The target is a SnoaL-like domain-containing protein from Actinomycetes.

Target sequence: MYHAIIRARVRSLWRRIGTGDYRAAVATAAPDLRFRFAGDTPLGAELVGRDGFEEWFRALYQRFPGIRLTAREVLVRGWPWRTTVVVRLDVAATLADGTPYRNEAVQWITLRWGRMTADEVLEDTKALDEACRRQDAAVAAATA

Starting nanobody, numbered sequentially along the chain: EVQLVESGGGLVQAGGSLRLSCVASGINIEDKYMAWYRQPPGNERDWVATISKYFIRYADSVKGRFTVSRDNAKNTLYLQMNSLEPEDTATYYCWDNSRLIWGQGTLVTVSS

This is the structural model for those sequences.
Amino acid sequence: MYHAIIRARVRSLWRRIGTGDYRAAVATAAPDLRFRFAGDTPLGAELVGRDGFEEWFRALYQRFPGIRLTAREVLVRGWPWRTTVVVRLDVAATLADGTPYRNEAVQWITLRWGRMTADEVLEDTKALDEACRRQDAAVAAATA
Amino acid sequence: EVQLVESGGGLVQAGGSLRLSCVASGINIEDKYMAWYRQPPGNERDWVATISKYFIRYADSVKGRFTVSRDNAKNTLYLQMNSLEPEDTATYYCWDNSRLIWGQGTLVTVSS
């Protein structure tokens, strides 16, 4: 079944990303990928292209070393020429000050012929903004 | 020996303009993912703007009033601040993602 194959591929992809291999996500991106990370936060983004998408992921892992991203549920709708994938993600990290950060995200993906052409991520932006502030403050204190 | 040094802060009346500079040494800032932050007195550090090779993004509170840019020849990041409001009063910091370093900050005071 097409949808079951897509669900399995998406789960496999997120297992690789969750261990820090974010280039796996870049490999699935179309050259004209539209990527949006919602929110009035330091990690907010709206961009086009594979290279900017990779830059964003690299920045994420540089800010939050050891961040874990786990796909909890994957929903698939549509056909090979236009498939919608919705992923519920758990986000977890230990910040530089030793405190935990937790979040939940929803990723809304459009695939065309196996390539990701759109990716929009929504999460608890208040929790993210707070985590960014704590992390940035902890890093500043350690280098002062 | 990697340093970011901000300058250009000062006292300005509401409605005025300032341009902040962040001069980098020990690191080439060309095409780097960098940001401006600000810390109002007695408050936490707030994100203001991000610049990378691929995009520029602003906090909603400054969108349309502030412009980030960079001069690769001078290894300098800029923040042009227009239509300043008293709520913009803060110490402004330059930040580099690749080395996770901050500058020392430059104080901007906006009087009514």

All structures and outcomes here come from computer prediction rather than measurement, so real binding may differ.

The first design changes the nanobody's tyrosine 54 and phenylalanine 55, both in CDR2, to leucine. The predicted outcome is a large loss in engagement of the target. In the starting design, our baseline, Tyr54 lies against the target's helical Asp51, Gly52 and Glu55, while Phe55 rests on Leu47 in a target strand. With two leucines, the nanobody cannot be placed reliably. Flat rings may cover this surface better than branched chains do, though either substitution could be responsible.

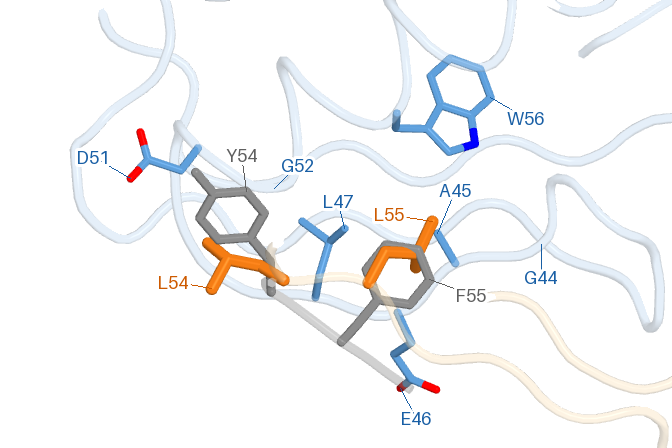
Tyrosine 54 and phenylalanine 55 to leucine near the target's Leu47, Asp51 and Gly52, with old side chains in gray, new ones in orange and target residues in blue. Only one of the repeated predictions is pictured each time, with dashes for its possible hydrogen bonds; some don't hold up in repeat predictions, and the text doesn't count them.

Next, arginine 57 in CDR2 goes to glycine. Against the baseline, predicted binding is far worse. Arg57 hydrogen bonds to the backbone of the target's Gly39 and lies along its Gly44 and Ala45. Glycine has no side chain to cover that stretch, which probably explains why no dependable complex emerges.

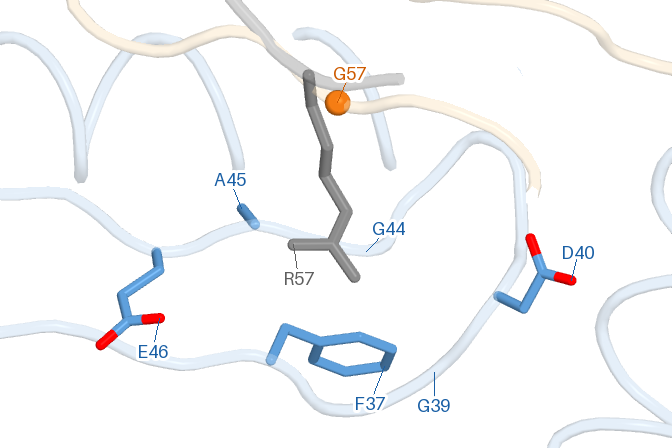
Arginine 57 to glycine, with the target's Gly39, Gly44 and Ala45.

Once tyrosine 33 in CDR1 becomes aspartate, affinity is expected to be much lower. The tyrosine sits against the target's Glu55 and Ala59, and without it the binding position is uncertain. Aspartate likely offers too little surface while bringing a negative charge close to that glutamate.

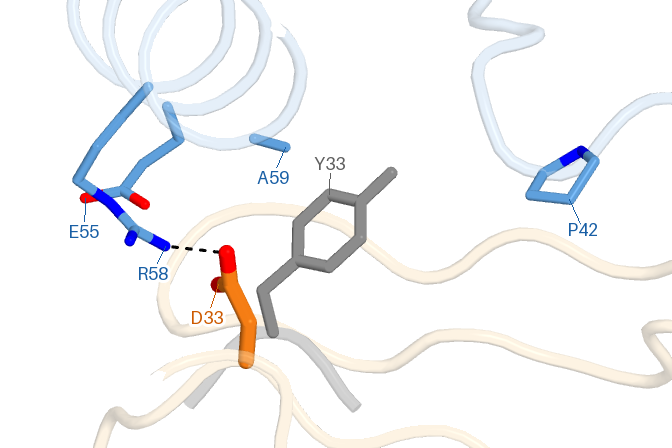
Tyrosine 33 to aspartate, near the target's Glu55 and Ala59.

Pairing phenylalanine 55 to histidine with asparagine 97 to glycine has a strongly unfavorable predicted effect. Phe55 had been touching the target's Leu47, and Asn97 in CDR3 had met the target's Ala59 and hydrogen bonded to its Gln62. The variant has no trustworthy placement. Histidine is a more polar partner for leucine and glycine removes a hydrogen-bonding side chain, so both are plausible causes.

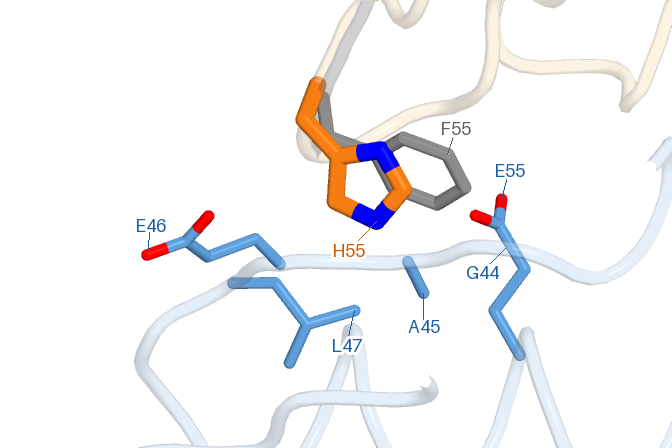
Phenylalanine 55 to histidine, overlaid on the baseline pose beside the target's Ala45 and Leu47.

For tyrosine 33 to tryptophan together with serine 98 to aspartate in CDR3, the predicted outcome is an improvement. Trp33 keeps the contacts with the target's Glu55 and Ala59 and also reaches its Trp56. Residue 98 only grazes the target's Gln62, before and after. Elsewhere, the nanobody's Phe55 picks up the target's Ala45 and its Leu100 meets Val139, while Asn97 loses touch with Ala59. The larger ring is a tempting explanation, but it is not tested alone. Both substitutions enter the baseline.

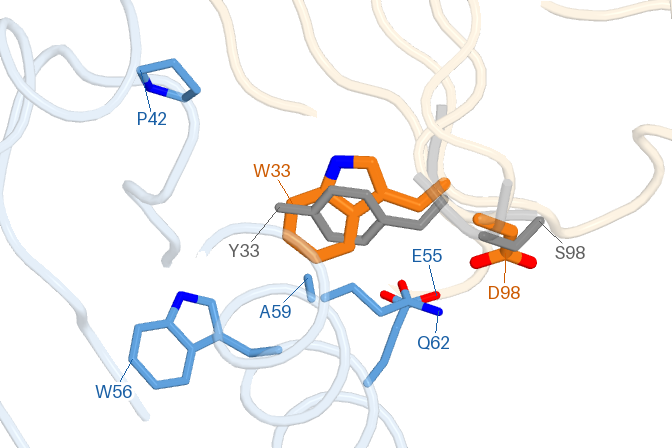
Tyrosine 33 to tryptophan and serine 98 to aspartate, with the target's Glu55, Trp56, Ala59 and Gln62.

Compared with this new baseline, lysine 53 to glutamine in CDR2 plus aspartate 98 to isoleucine is predicted to bind far worse. Residue 53 stays at the fringe of the target's Glu55, and residue 98 goes from brushing the target's Gln62 to forming a backbone hydrogen bond with it. These contacts do not explain the drop.

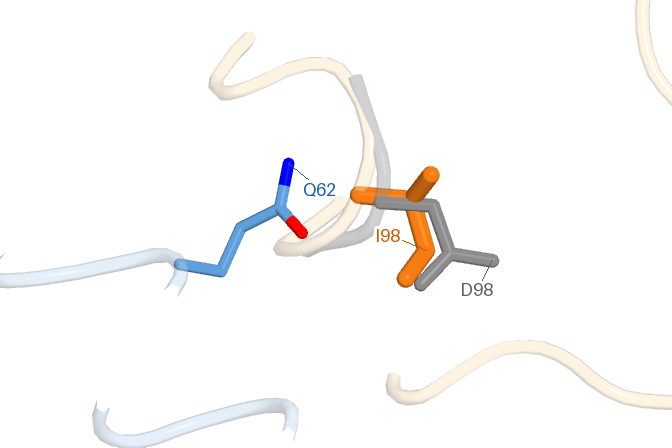
Aspartate 98 to isoleucine, next to the target's Gln62.

With phenylalanine 55 changed to serine, expected affinity falls sharply. The ring had covered the target's Ala45 and Leu47, whereas serine only skims its Glu55. A contact gained between the nanobody's Trp102 and the target's Asp136 does not compensate. Since this substitution comes alone, it is good evidence that the nonpolar patch on the target's strand needs covering.

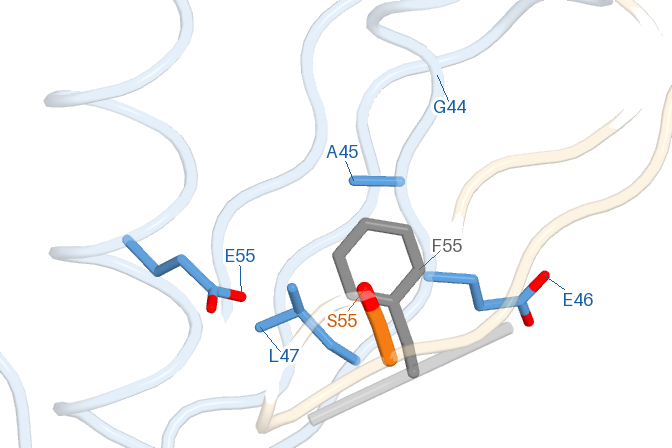
Phenylalanine 55 to serine, with the target's Ala45, Leu47 and Glu55.

Tryptophan 33 to glutamate, combined with arginine 57 to glutamine, is computed to be very unfavorable for binding. In the baseline, Trp33 spans the target's Glu55, Trp56 and Ala59, and Arg57 hydrogen bonds to the target backbone at Gly39 and Gly44. The variant cannot be positioned with any certainty. An acid at 33 may repel Glu55, as aspartate seemed to, but the glutamine's share is unknown.

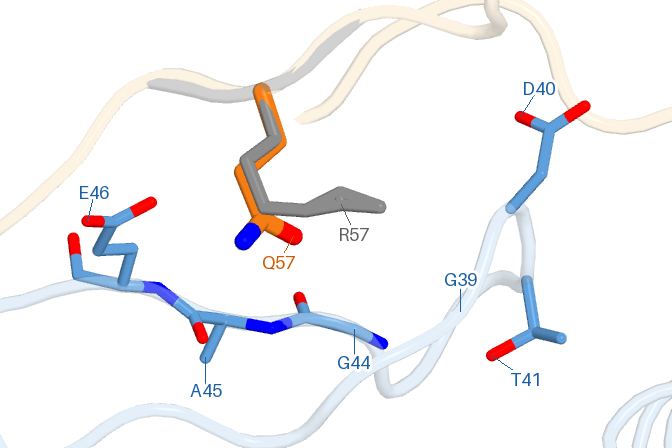
Arginine 57 to glutamine, overlaid on the baseline pose near the target's Gly39, Gly44 and Ala45.

The predicted result of arginine 57 to leucine with alanine 59 to arginine, both in CDR2, is essentially no change in engagement. Leu57 still touches the target's Gly44 but gives up Ala45 and the backbone hydrogen bonds. Where the alanine hardly reached the target's Asp40, Arg59 bonds to its backbone and forms salt bridges with both Asp40 and Asp129, though it also nears the target's positive Arg133.

In the nanobody's framework, Glu44 and Arg45 lose their bonds to that arginine and Trp47 loses contact with Asp40, while Tyr37 gains contact with the target's Asp136. Gains and losses appear to cancel, and the baseline stays as it is.

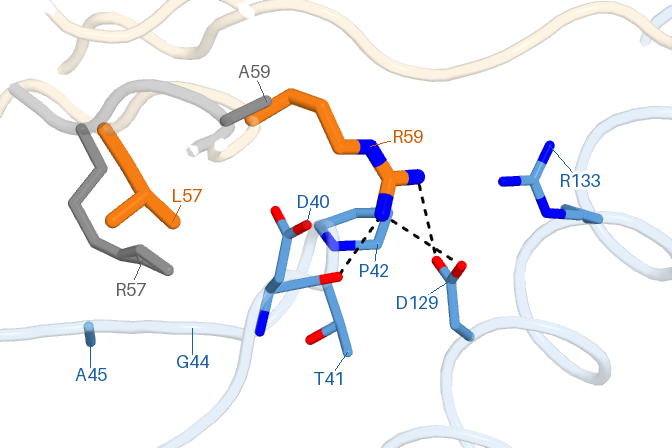
Arginine 57 to leucine and alanine 59 to arginine, with the target's Asp40, Gly44, Asp129 and Arg133.

Set against the baseline, serine 52 to arginine in CDR2 with asparagine 97 to threonine comes out far worse in predicted binding. Ser52 had hydrogen bonded to the target's Glu55, and Asn97 to its Gln62. No convincing complex forms after the swap. Arginine's charge suits a glutamate, but it may be too bulky for a spot that serine fills, and threonine may fall short of Gln62. The two effects cannot be separated.

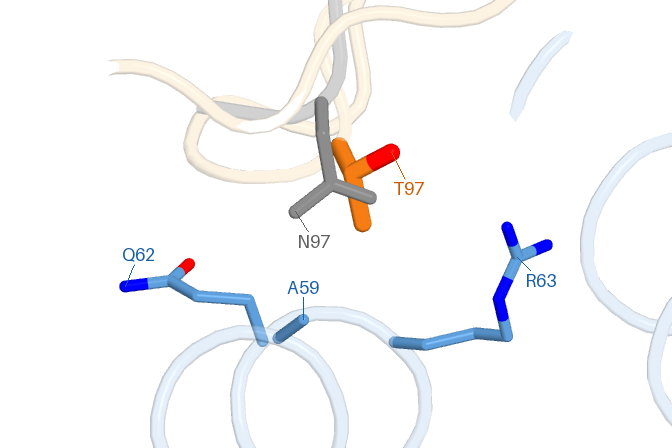
Asparagine 97 to threonine, with the target's Ala59, Gln62 and Arg63.

When arginine 57 becomes lysine and aspartate 98 becomes glutamate, affinity is expected to be higher. Lys57 keeps the contact with the target's Gly44 but not Ala45 or the backbone hydrogen bonds, and Glu98 remains at the edge of the target's Gln62. The nanobody's Trp102 gains contact with the target's Asp136, and its Glu44 loses the salt bridge to Arg133. The contacts give no clear reason for the gain, but they suggest that position 57 does not strictly need arginine. Both substitutions carry forward.

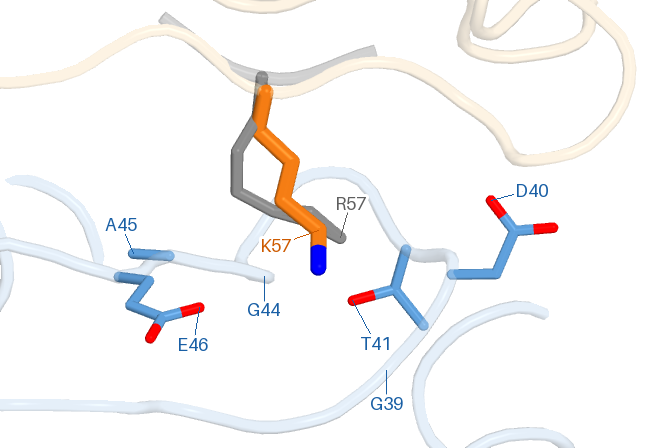
Arginine 57 to lysine, with the target's Gly39, Gly44 and Ala45.

Tryptophan 33 to tyrosine, along with alanine 59 to leucine, is predicted to be strongly unfavorable for binding. Tyr33 holds on to the target's Glu55 and Ala59 but no longer reaches its Trp56, while Leu59 presses against the target's Asp40, which alanine had scarcely met. The nanobody's Glu44 and Lys57 gain salt bridges to Arg133 and Asp40, respectively. However, its Tyr37 loses hydrogen bonds to the target's Arg63 and Asp136, and Trp102 comes away from Asp136. The smaller ring, a greasy side chain beside an acid, or both could be at fault.

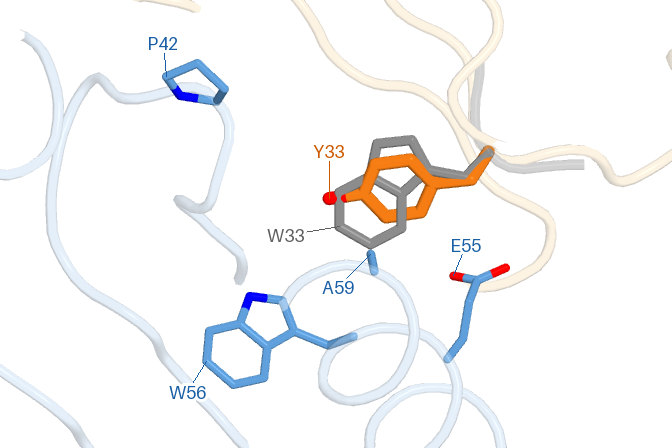
Tryptophan 33 to tyrosine, with the target's Glu55, Trp56 and Ala59.

The modelled outcome of serine 52 to aspartate is a steep loss of engagement. Serine's hydroxyl hydrogen bonds to the target's Glu55, and with aspartate there the nanobody finds no reliable position. The likely reason is that a hydrogen bond donor has given way to a negative charge facing another negative charge.

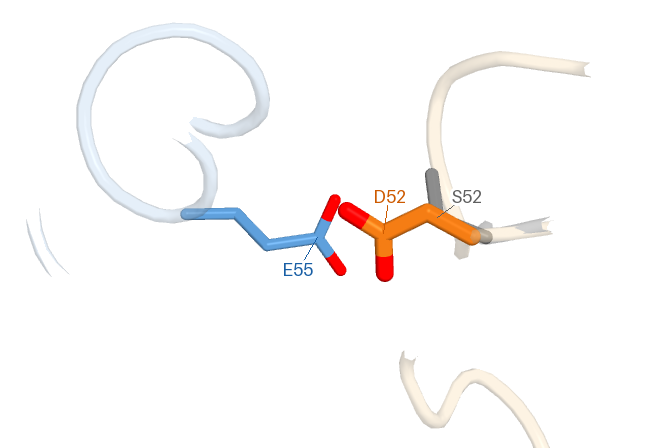
Serine 52 to aspartate, overlaid on the baseline pose beside the target's Glu55.

Relative to the baseline, tryptophan 33 to arginine with lysine 57 to arginine is computed to bind far worse. Arg33 forms a salt bridge with the target's Glu55, hydrogen bonds to the backbone of its Pro42 and still meets its Ala59, but Trp56 is left behind. Arg57 stays on the target's Gly44 and restores the backbone bonds to Gly39 and Gly44. Meanwhile, the nanobody's Arg45 loses its backbone bond to Arg133 and its Phe55 slips off Ala45. Earlier baselines tolerated arginine at 57, so suspicion falls mainly on position 33, where a salt bridge seems a poor trade for a broad ring.

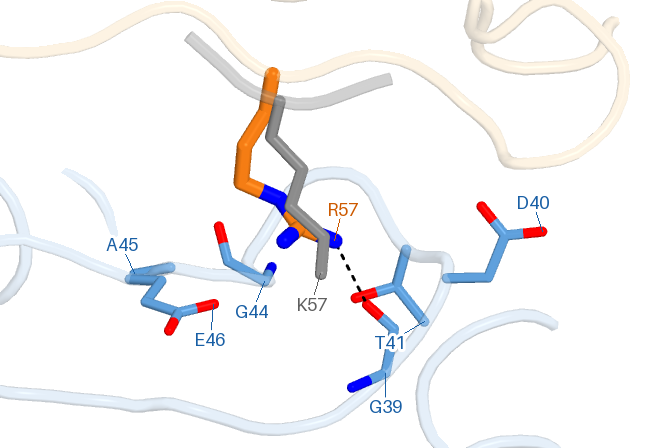
Lysine 57 to arginine, with the target's Gly39, Gly44 and Ala45.

Once leucine 100 in CDR3 is changed to tyrosine, predicted affinity rises. Leucine only brushed the target's Gln62 and Val139. Tyrosine lies against the target's Arg63, Gln135 and Val139 and hydrogen bonds to Arg63 and Asp136. Nearby, the nanobody's Asn97 regains the target's Ala59 and exchanges its hydrogen bond to Gln62 for a backbone one, which Glu98 now makes as well. A ring tipped with a hydroxyl appears to suit this mix of nonpolar and charged helical surface. The substitution comes alone, so it earns the credit, and it joins the baseline.

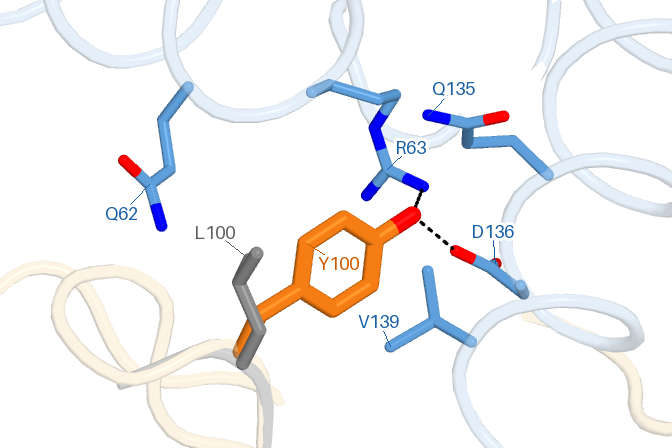
Leucine 100 to tyrosine, with the target's Arg63, Gln135, Asp136 and Val139.

Tryptophan 33 to aspartate with phenylalanine 55 to tyrosine has a severely unfavorable predicted effect on binding. Trp33 had covered the target's Glu55, Trp56 and Ala59, and Phe55 its Ala45 and Leu47, but the variant cannot be placed with confidence. Aspartate at 33 was damaging by itself earlier and could account for the whole loss, so little can be concluded about tyrosine at 55.

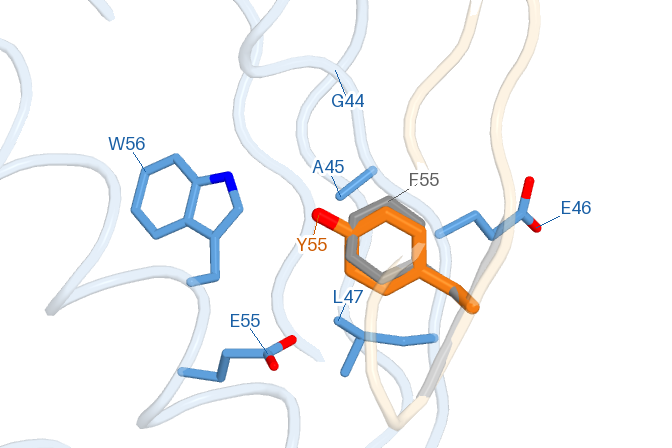
Phenylalanine 55 to tyrosine, overlaid on the baseline pose near the target's Ala45 and Leu47.

The best design overall differs from the start by tyrosine 33 to tryptophan, arginine 57 to lysine, serine 98 to glutamate and leucine 100 to tyrosine. It is predicted to bind far better than the starting nanobody, with a confidently modelled interface.

Final sequence: EVQLVESGGGLVQAGGSLRLSCVASGINIEDKWMAWYRQPPGNERDWVATISKYFIKYADSVKGRFTVSRDNAKNTLYLQMNSLEPEDTATYYCWDNERYIWGQGTLVTVSS

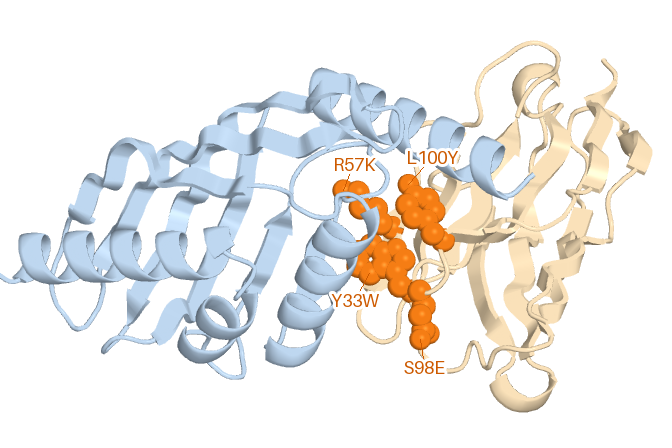
The whole final complex, with the target in pale blue, the nanobody in pale orange and the side chains that differ from the start as orange spheres.

The predictions favor a binder that covers this target with aromatic rings: tryptophan at 33 over the target's Glu55, Trp56 and Ala59, phenylalanine at 55 on its Ala45 and Leu47, and tyrosine at 100 bridging its Arg63 and Asp136. Tyr54, against the target's Asp51, Gly52 and Glu55, seems worth keeping too. Position 52 appears to want a small hydrogen bond donor for Glu55, and position 57 a long side chain such as lysine along the target's Gly39 to Gly44 loop. Asparagine at 97 and an acid at 98, both beside the target's Gln62, are supported only by paired substitutions.

In the final model, the framework also carries part of the interface, with Tyr37 bonding to the target's Arg63 and Asp136, Asp46 pairing with its Arg133, Trp47 and Asp60 on its Asp40 loop, and Trp102 against its Asp136 and Ala140. The predictions argue against acids at 33 or 52, close to the target's Glu55, and against shrinking 55 or 57 to a tiny side chain. They also caution against giving up a well-placed ring for a salt bridge.